Q: What are the target and the starting binder?

A: The target is a class II aldolase/adducin N-terminal domain-containing protein from a Nitrospinota bacterium, possibly just one domain of it: MKSESAIRKDIVEVCKRIHTKGWISSTDGNVSVRLPRNRILITPTGIHKGFMNERDLIIIDMDGKLVSGKLKPSSEVALHLECYNERPDINAVVHAHPTMSVAFSLAGIKLAKCMLPEVVFTLGSIPTADYAPPASSEAPKSIKKYIKDFDAIILERHGSVTVGGDVFLAYNTLERMEHVAEITYHARQLGNITPLSQQQIEQLQAIGDAKGWPKRKLLQDNCNDCNACGKHSPERNSCSAAEVPAPVGKPATGNSLTATIAEEILQELKRAS

The starting design is a 74-residue minibinder: DFEDDLDEDRIDILRRRLIRAFRRVMGERDLERLFDRLLRRLIRLFRELGLTNVNYFYYYFWRAINDAERRYNQ

Folding the sequences together gives this model.
């Protein structure tokens, strides 16, 4: 397990990368990492994250109360805490303002799974959470239905939230999401987008299952509302792989474990009633 | 052994998640005993399958609780 000093260096490096990519402006953005004893190391408000020092980082508890540090916590602490409260498997949260991803949200265009195999493999889908005023109590509510299942979430008219087992993994997810947005933008300018078919998505999932990768939830995209390729029609369900089952002959290890534990919970609840 | 790498704070989050989900159905002591049983079972399953990634351990446990809550409330 990394020391706090090493984690501080990692956060500063990730913030520098986000700045270099142009995914923050001025004092925007915030990054956090989970520490031992239910503590969170997080960027402060009012500091340019691309030029921040390790000593500028602060420590809060899971109620958002300052534990260590002289600077004020990010105004978006509640967003980070929502992620940690819903996802015991993550250690890092990255919030940034990636320009292309946000632009898609302004245009009402979804960042659909059906464009690139890497989305299916690594993210499943990239949901867009409904608009909430930044730094409001509504911001954590807007991600609540997605954070349980997704590592990358676009915040309509605002930015993104990405999560991971460490801060570089959360950053890499941001990088991948924004790369998908850039490719999709260019493809739309070329005009002739052919999305992945249902069969191709099923094949990709079968490949991921065979390699033992975690199975990702896929959003069921409604082509009436999706507009990702610009040419979907009501009669085409090219985004219909939302519930593609694991291949029968080669069980997905994680899905089998999840099902075993869930069934035991339900059986015990039945006995108690 | 991956069990030594399990973080007790994360295990406590999972425990509280199970209790919060079902305390109206089952007493908190019974849920704590159930949790301990589930924890030991998932550890054994991980060992039998040669799995060592603790973040996958937390994820599968957390998904199982959420899936059970969803199914129970329908």
């Amino acid at each position: 397990m990394k020391s706090e000093s090493a984690i501080r260096k990692d956060i500063v490096e990730v913030c520098k990368r986000i700045h270099t990519k142009g995914w923050i402006s001025s004092t925007d953005g915030n990054v956090s990492v989970r520490l031992p004893r239910n503590r969170i190391l997080i960027t402060p408000t009012g500091i340019h994250k691309g030029f921040m020092n390790e000593r500028d980082l602060i420590i809060i508890d899971m109620d958002g109360k300052l534990v260590s540090g002289k600077l004020k916590p990010s105004s978006e602490v509640a967003l980070h805490l929502e992620c940690y409260n819903e996802r015991p498997d993550i250690n890092a949260v990255v919030h940034a303002h990636p320009t292309m991803s946000v632009a898609f949200s302004l245009a009402g265009i979804k960042l659909a799974k059906c464009m690139l195999p890497e989305v299916v493999f690594t993210l499943g889908s990239i949901p867009t959470a409904d608009y909430a005023p930044p730094a409001s109590s509504e911001a954590p509510k807007s991600i609540k239905k997605y954070i349980k299942d997704f590592d990358a979430i676009i915040l309509e008219r605002h930015g993104s939230v990405t999560v991971g087992g460490d801060v570089f993994l959360a950053y890499n997810t941001l990088e991948r999401m924004e790369h998908v947005a850039e490719i999709t933008y260019h493809a739309r300018q070329l005009g002739n987008i052919t999305p992945l078919s249902q069969q191709q998505i099923e094949q990709l999932q079968a490949i991921g299952d065979a390699k033992g990768w975690p199975k990702r939830k896929l959003l069921q995209d409604n082509c009436n509302d999706c507009n990702a390729c610009g040419k979907h029609s009501p009669e085409r369900n090219s985004c219909s792989a939302a519930e593609v089952p694991a291949p029968v002959g080669k069980p997905a290890t994680g899905n089998s474990l999840t099902a075993t534990i869930a069934e035991e919970i339900l059986q015990e609840l039945k006995r108690a009633s | 052994d991956f069990e030594d790498d399990l973080d007790e704070d994360r295990i406590d989050i999972l425990r509280r998640r199970l209790i919060r989900a079902f305390r109206r159905v089952m007493g908190e002591r019974d849920l704590e005993r159930l949790f301990d049983r589930l924890l030991r079972r998932l550890i054994r399953l991980f060992r039998e399958l040669g799995l060592t990634n603790v973040n996958y351990f937390y994820y599968y446990f957390w998904r199982a609780i959420n899936d059970a809550e969803r199914r129970y409330n329908q």

All structures and outcomes here are model predictions, and none is an experimental measurement.

Q: Where does the binder sit?

A: Its three helices meet a target helix bearing the hydrophobic L257, I261, I265, L266 and L269, flanked by glutamates. The first and third also reach a target loop around P88. Each variant changes the binder and is compared with the parent sequence, the best design so far.

Q: What do L34F and W62Y do?

A: The variant outperforms the start in silico, and both changes are kept. In helix 2, F34 retains leucine's contact with target E268 and also reaches I265. In helix 3, Y62 lies against target E86, R87, P88 and K148 as tryptophan did, adding hydrogen bonds to the E86 and K148 backbones. Either change could explain the gain, which comes despite some lost packing on target L257 and I261.

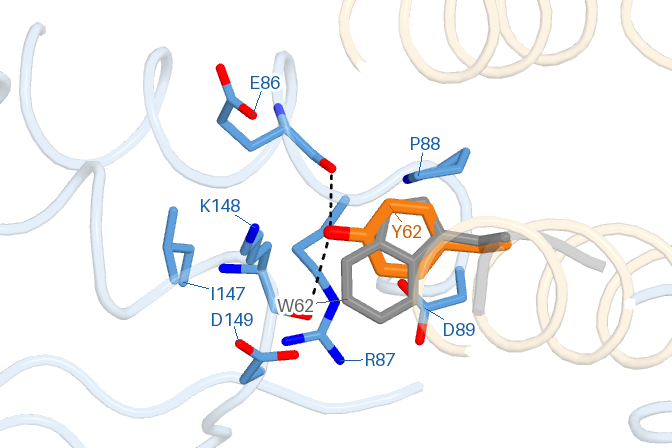
W62Y beside target E86, R87, P88 and K148, with the old side chain gray, the new one orange and target residues blue. These views use one predicted model apiece and draw its polar contacts as dashes; some don't hold up in repeat predictions, and the text doesn't count them.

Q: What about A64R, in helix 3?

A: It comes out far behind in the prediction. A64 nestles against target T258, I261 and A262, whereas the arginine variant cannot be placed reliably. A long, charged side chain probably has no room there.

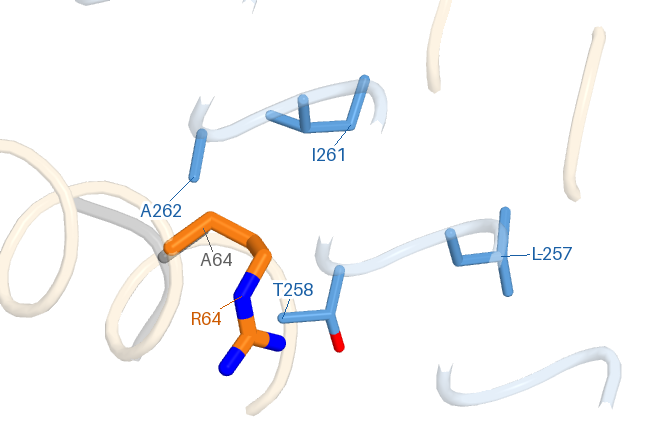
A64R with target T258, I261 and A262.

Q: And I13D, F22R, L49F and R70M together?

A: The modelled interface deteriorates sharply, leaving no dependable structure. In the parent sequence, I13 touches target P88, F22 covers I265 and L269, L49 grazes L257, and R70 forms a salt bridge with E243. Putting charges on hydrophobic contacts while removing a salt bridge could be costly, but the blame cannot be divided.

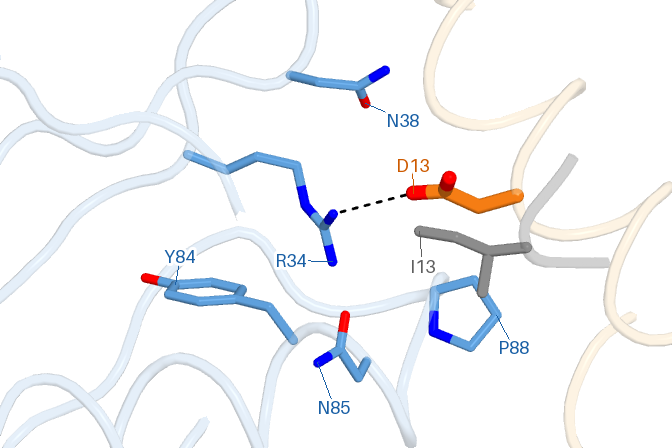
I13D near target R34, N38 and P88.

Q: How do M26T, L45W, Y56G and Y59D fare?

A: They underperform in silico, and the binder's position becomes uncertain. Binder M26, in a loop, had touched target E268 and A272, L45 lay on L257, and Y59 on D89. Y56 had no consistent partner. An aspartate near target D89 might be repelled, and glycine might loosen helix 3, though neither is tested alone.

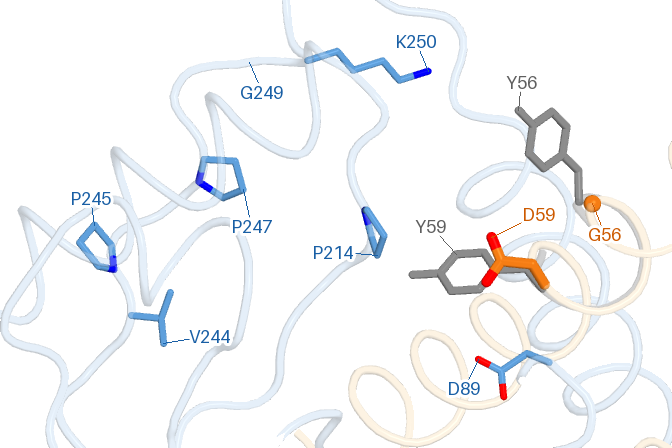
Y59D and Y56G with target D89, P214 and nearby residues.

Q: What happens with R70K alone?

A: It is expected to hurt. R70, in helix 3, packs and pairs with target E243, while lysine yields no trustworthy arrangement. Since the charge is preserved, arginine's reach or its broader hydrogen-bonding group may matter.

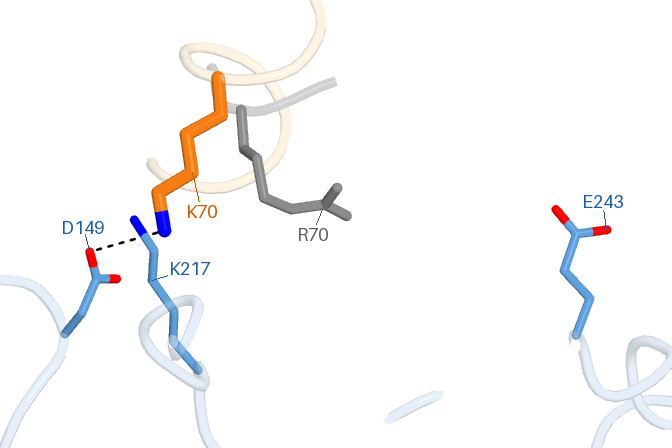
R70K with target D149, K217 and E243.

Q: And I13V, in helix 1?

A: This comes out behind in the prediction. Isoleucine rests on target P88, and with valine the complex is too uncertain to read. That old contact does not explain why so small a change matters.

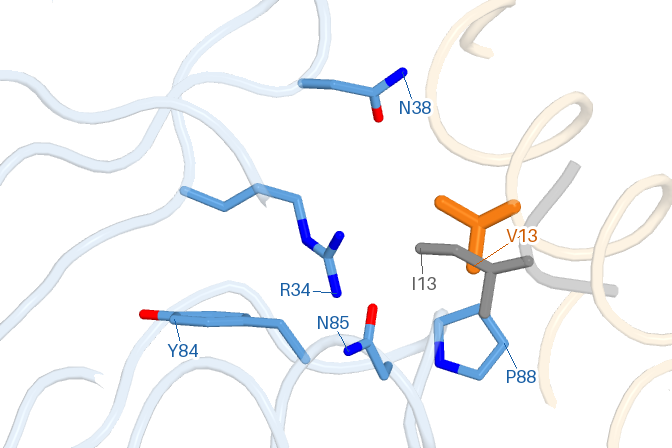
I13V near target R34, N38 and P88.

Q: What of I13M, L18F, F22W and R37S?

A: The variant underperforms badly in silico, with no convincing placement. Binder I13 had met target P88, L18 and F22 shared I265, and R37 paired with E268. Larger rings might crowd the hydrophobic patch, and serine cannot make the salt bridge, but no single cause is isolated.

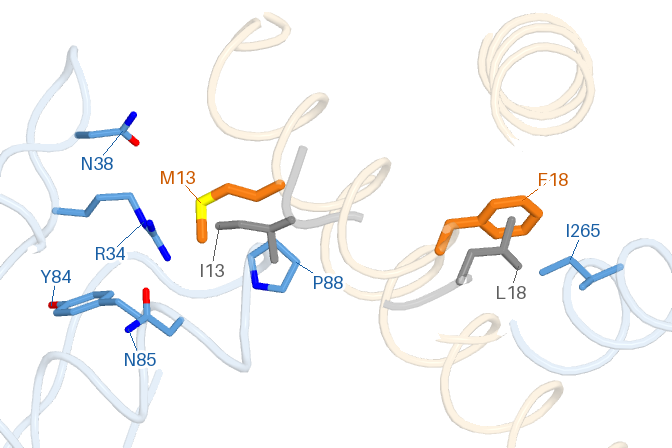
I13M and L18F with target P88 and I265.

Q: How about V25Y with D67V?

A: The modelled interface deteriorates. V25, in helix 1, had packed against target L269, and D67, in helix 3, against A262. The new complex is unresolved, so crowding by tyrosine or valine's poor helix preference are only possibilities.

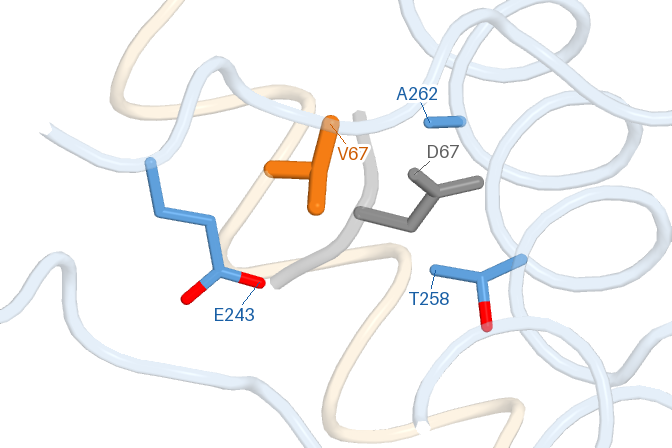
D67V with target E243, T258 and A262.

Q: What follows from F22V, L38V, L42H and Y58F?

A: Together they are expected to hurt considerably, and no reliable binding mode emerges. Binder F22, L38 and L42 had covered target I261, E264, I265 and L269, while Y58 only brushed P88 and D89. Smaller or more polar side chains plausibly leave that hydrophobic stripe poorly covered.

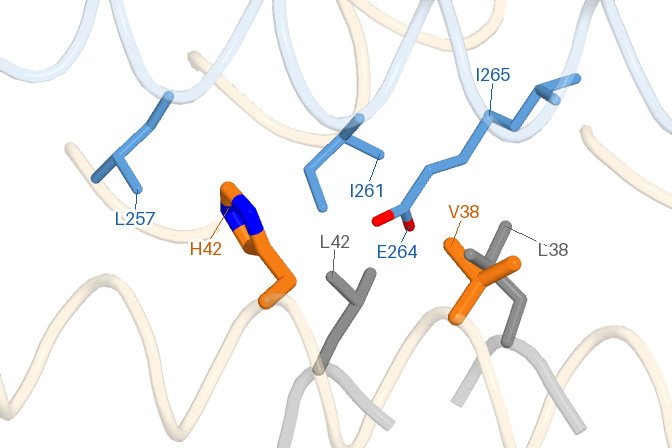
L38V and L42H with target L257, I261, E264 and I265.

Q: What does R17Y do?

A: It comes out far ahead in the prediction and joins the parent sequence. R17, in helix 1, sat close to the likewise positive target K148. Tyrosine instead packs against target P88, and aromatic rings suit proline well. The binder also shifts: its D9 moves from target N38 to P36, and its R10 leaves target R34 and hydrogen-bonds to the D89 backbone. Relieved repulsion and new packing probably both contribute.

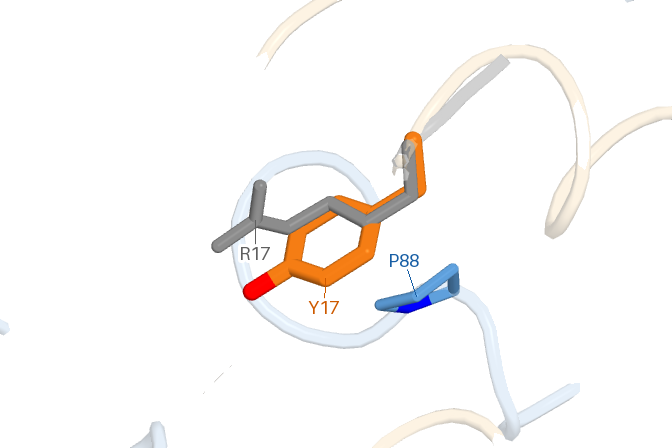
R17Y beside target P88, with the old binder laid onto the new pose.

Q: And L42M, L51K, A64S and A68L?

A: This variant underperforms the new parent sequence in silico. M42 keeps target I261 but loses L257. K51, in a loop, only skims target G212, where leucine also grazed K211 and L257. S64 has looser contact with the target helix than alanine did, and L68 keeps target I265 and L266 but loses A262. Binder F22, V25 and M26 lose packing too. A poorer fit along the helix seems to outweigh a new hydrogen bond from binder Y59 to the target K215 backbone.

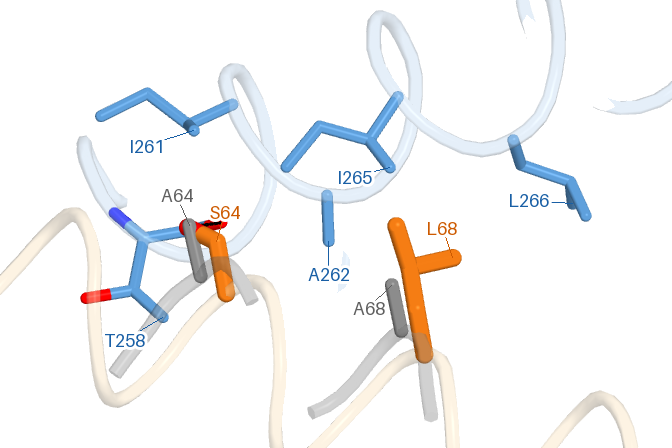
A68L and A64S with target T258, I261, A262, I265 and L266.

Q: What about I13N?

A: The prediction is essentially level, so the parent sequence stays. Asparagine touches target R34 and P88 just as isoleucine does. With Y17 present, this position apparently need not be hydrophobic.

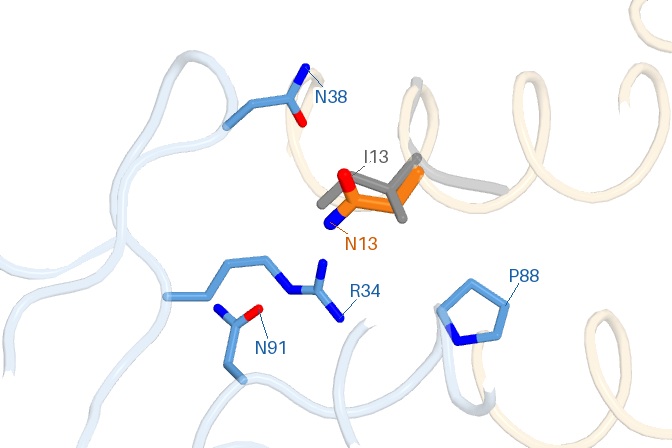
I13N with target R34 and P88.

Q: And D67S?

A: It makes little difference in silico and is not kept. Aspartate only grazes target T258 and A262, and serine grazes A262, suggesting a peripheral position.

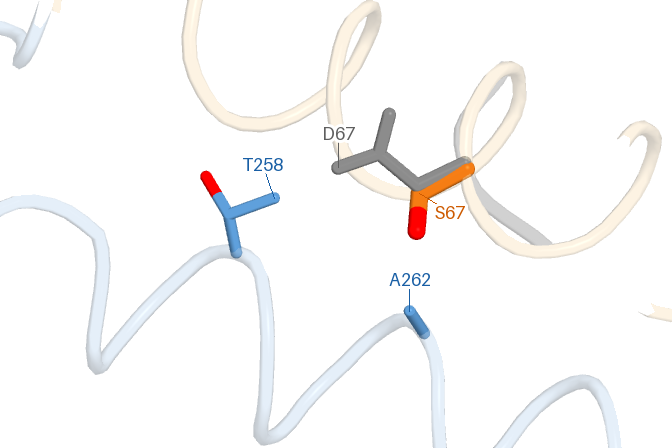
D67S with target T258 and A262.

Q: How do R10T, I13N, Y60H and A64G fare?

A: The modelled interface improves, and all four are kept. In helix 3, H60 preserves tyrosine's packing on target P214 and L257 and its hydrogen bond to the G212 backbone, while adding bonds to the G254 backbone and T258. G64 touches the target helix only lightly, perhaps making room. In helix 1, T10 trades arginine's bonds to the target D89 and G165 backbones for one to N91, and N13 keeps the same partners. Binder D7 gains a bond to the target M1 backbone, and L18 and L38 gain packing. Histidine is an appealing explanation, but the credit belongs to the set.

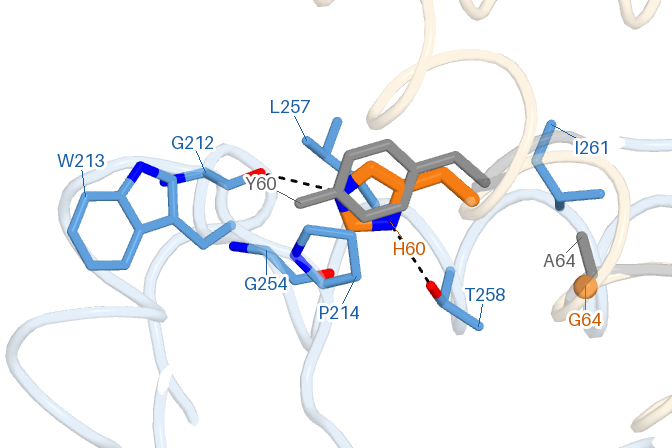
Y60H and A64G with target G212, P214, G254, L257 and T258.

Q: Which design is best overall?

A: The one carrying R10T, I13N, R17Y, L34F, Y60H, W62Y and A64G. It far outperforms the start in silico, with a confidently predicted interface: DFEDDLDEDTIDNLRRYLIRAFRRVMGERDLERFFDRLLRRLIRLFRELGLTNVNYFYYHFYRGINDAERRYNQ

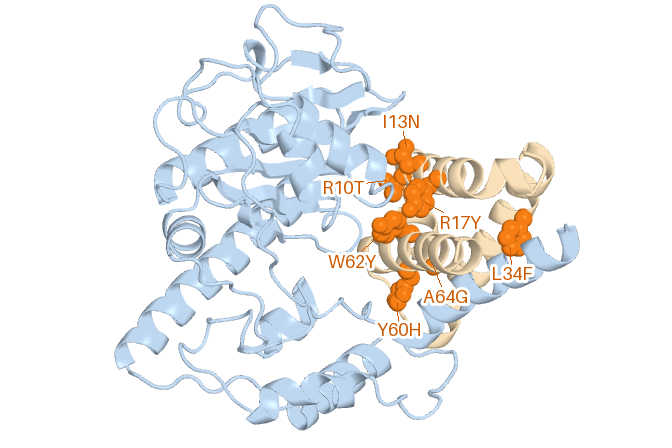
The whole final complex, target pale blue and binder pale orange, with side chains that differ from the start as orange spheres.

Q: What does this target want from a binder?

A: The predictions favor hydrophobic cover for the target helix from L257 to L269, supplied by binder L18, F22, V25, F34, L38, L42, L45 and F61. Along its edges, binder R37, R41 and R71 pair with target E268, E264 and E263. At target P88 they favor tyrosine at binder position 17, the clearest single gain, with Y62 packing nearby and bonding to the K148 backbone. Binder H60, hydrogen-bonding around target G254 and T258, and a very small residue at 64 suit the best design, although their support comes from combined changes.

They disfavor arginine at 17 or 64 and, at least before R17Y, lysine at 70 or valine at 13. Variants that shrink, enlarge or add polarity to several hydrophobic contacts at once also fare poorly. Binder positions 13 and 67 tolerate asparagine and serine, respectively, once Y17 is in place.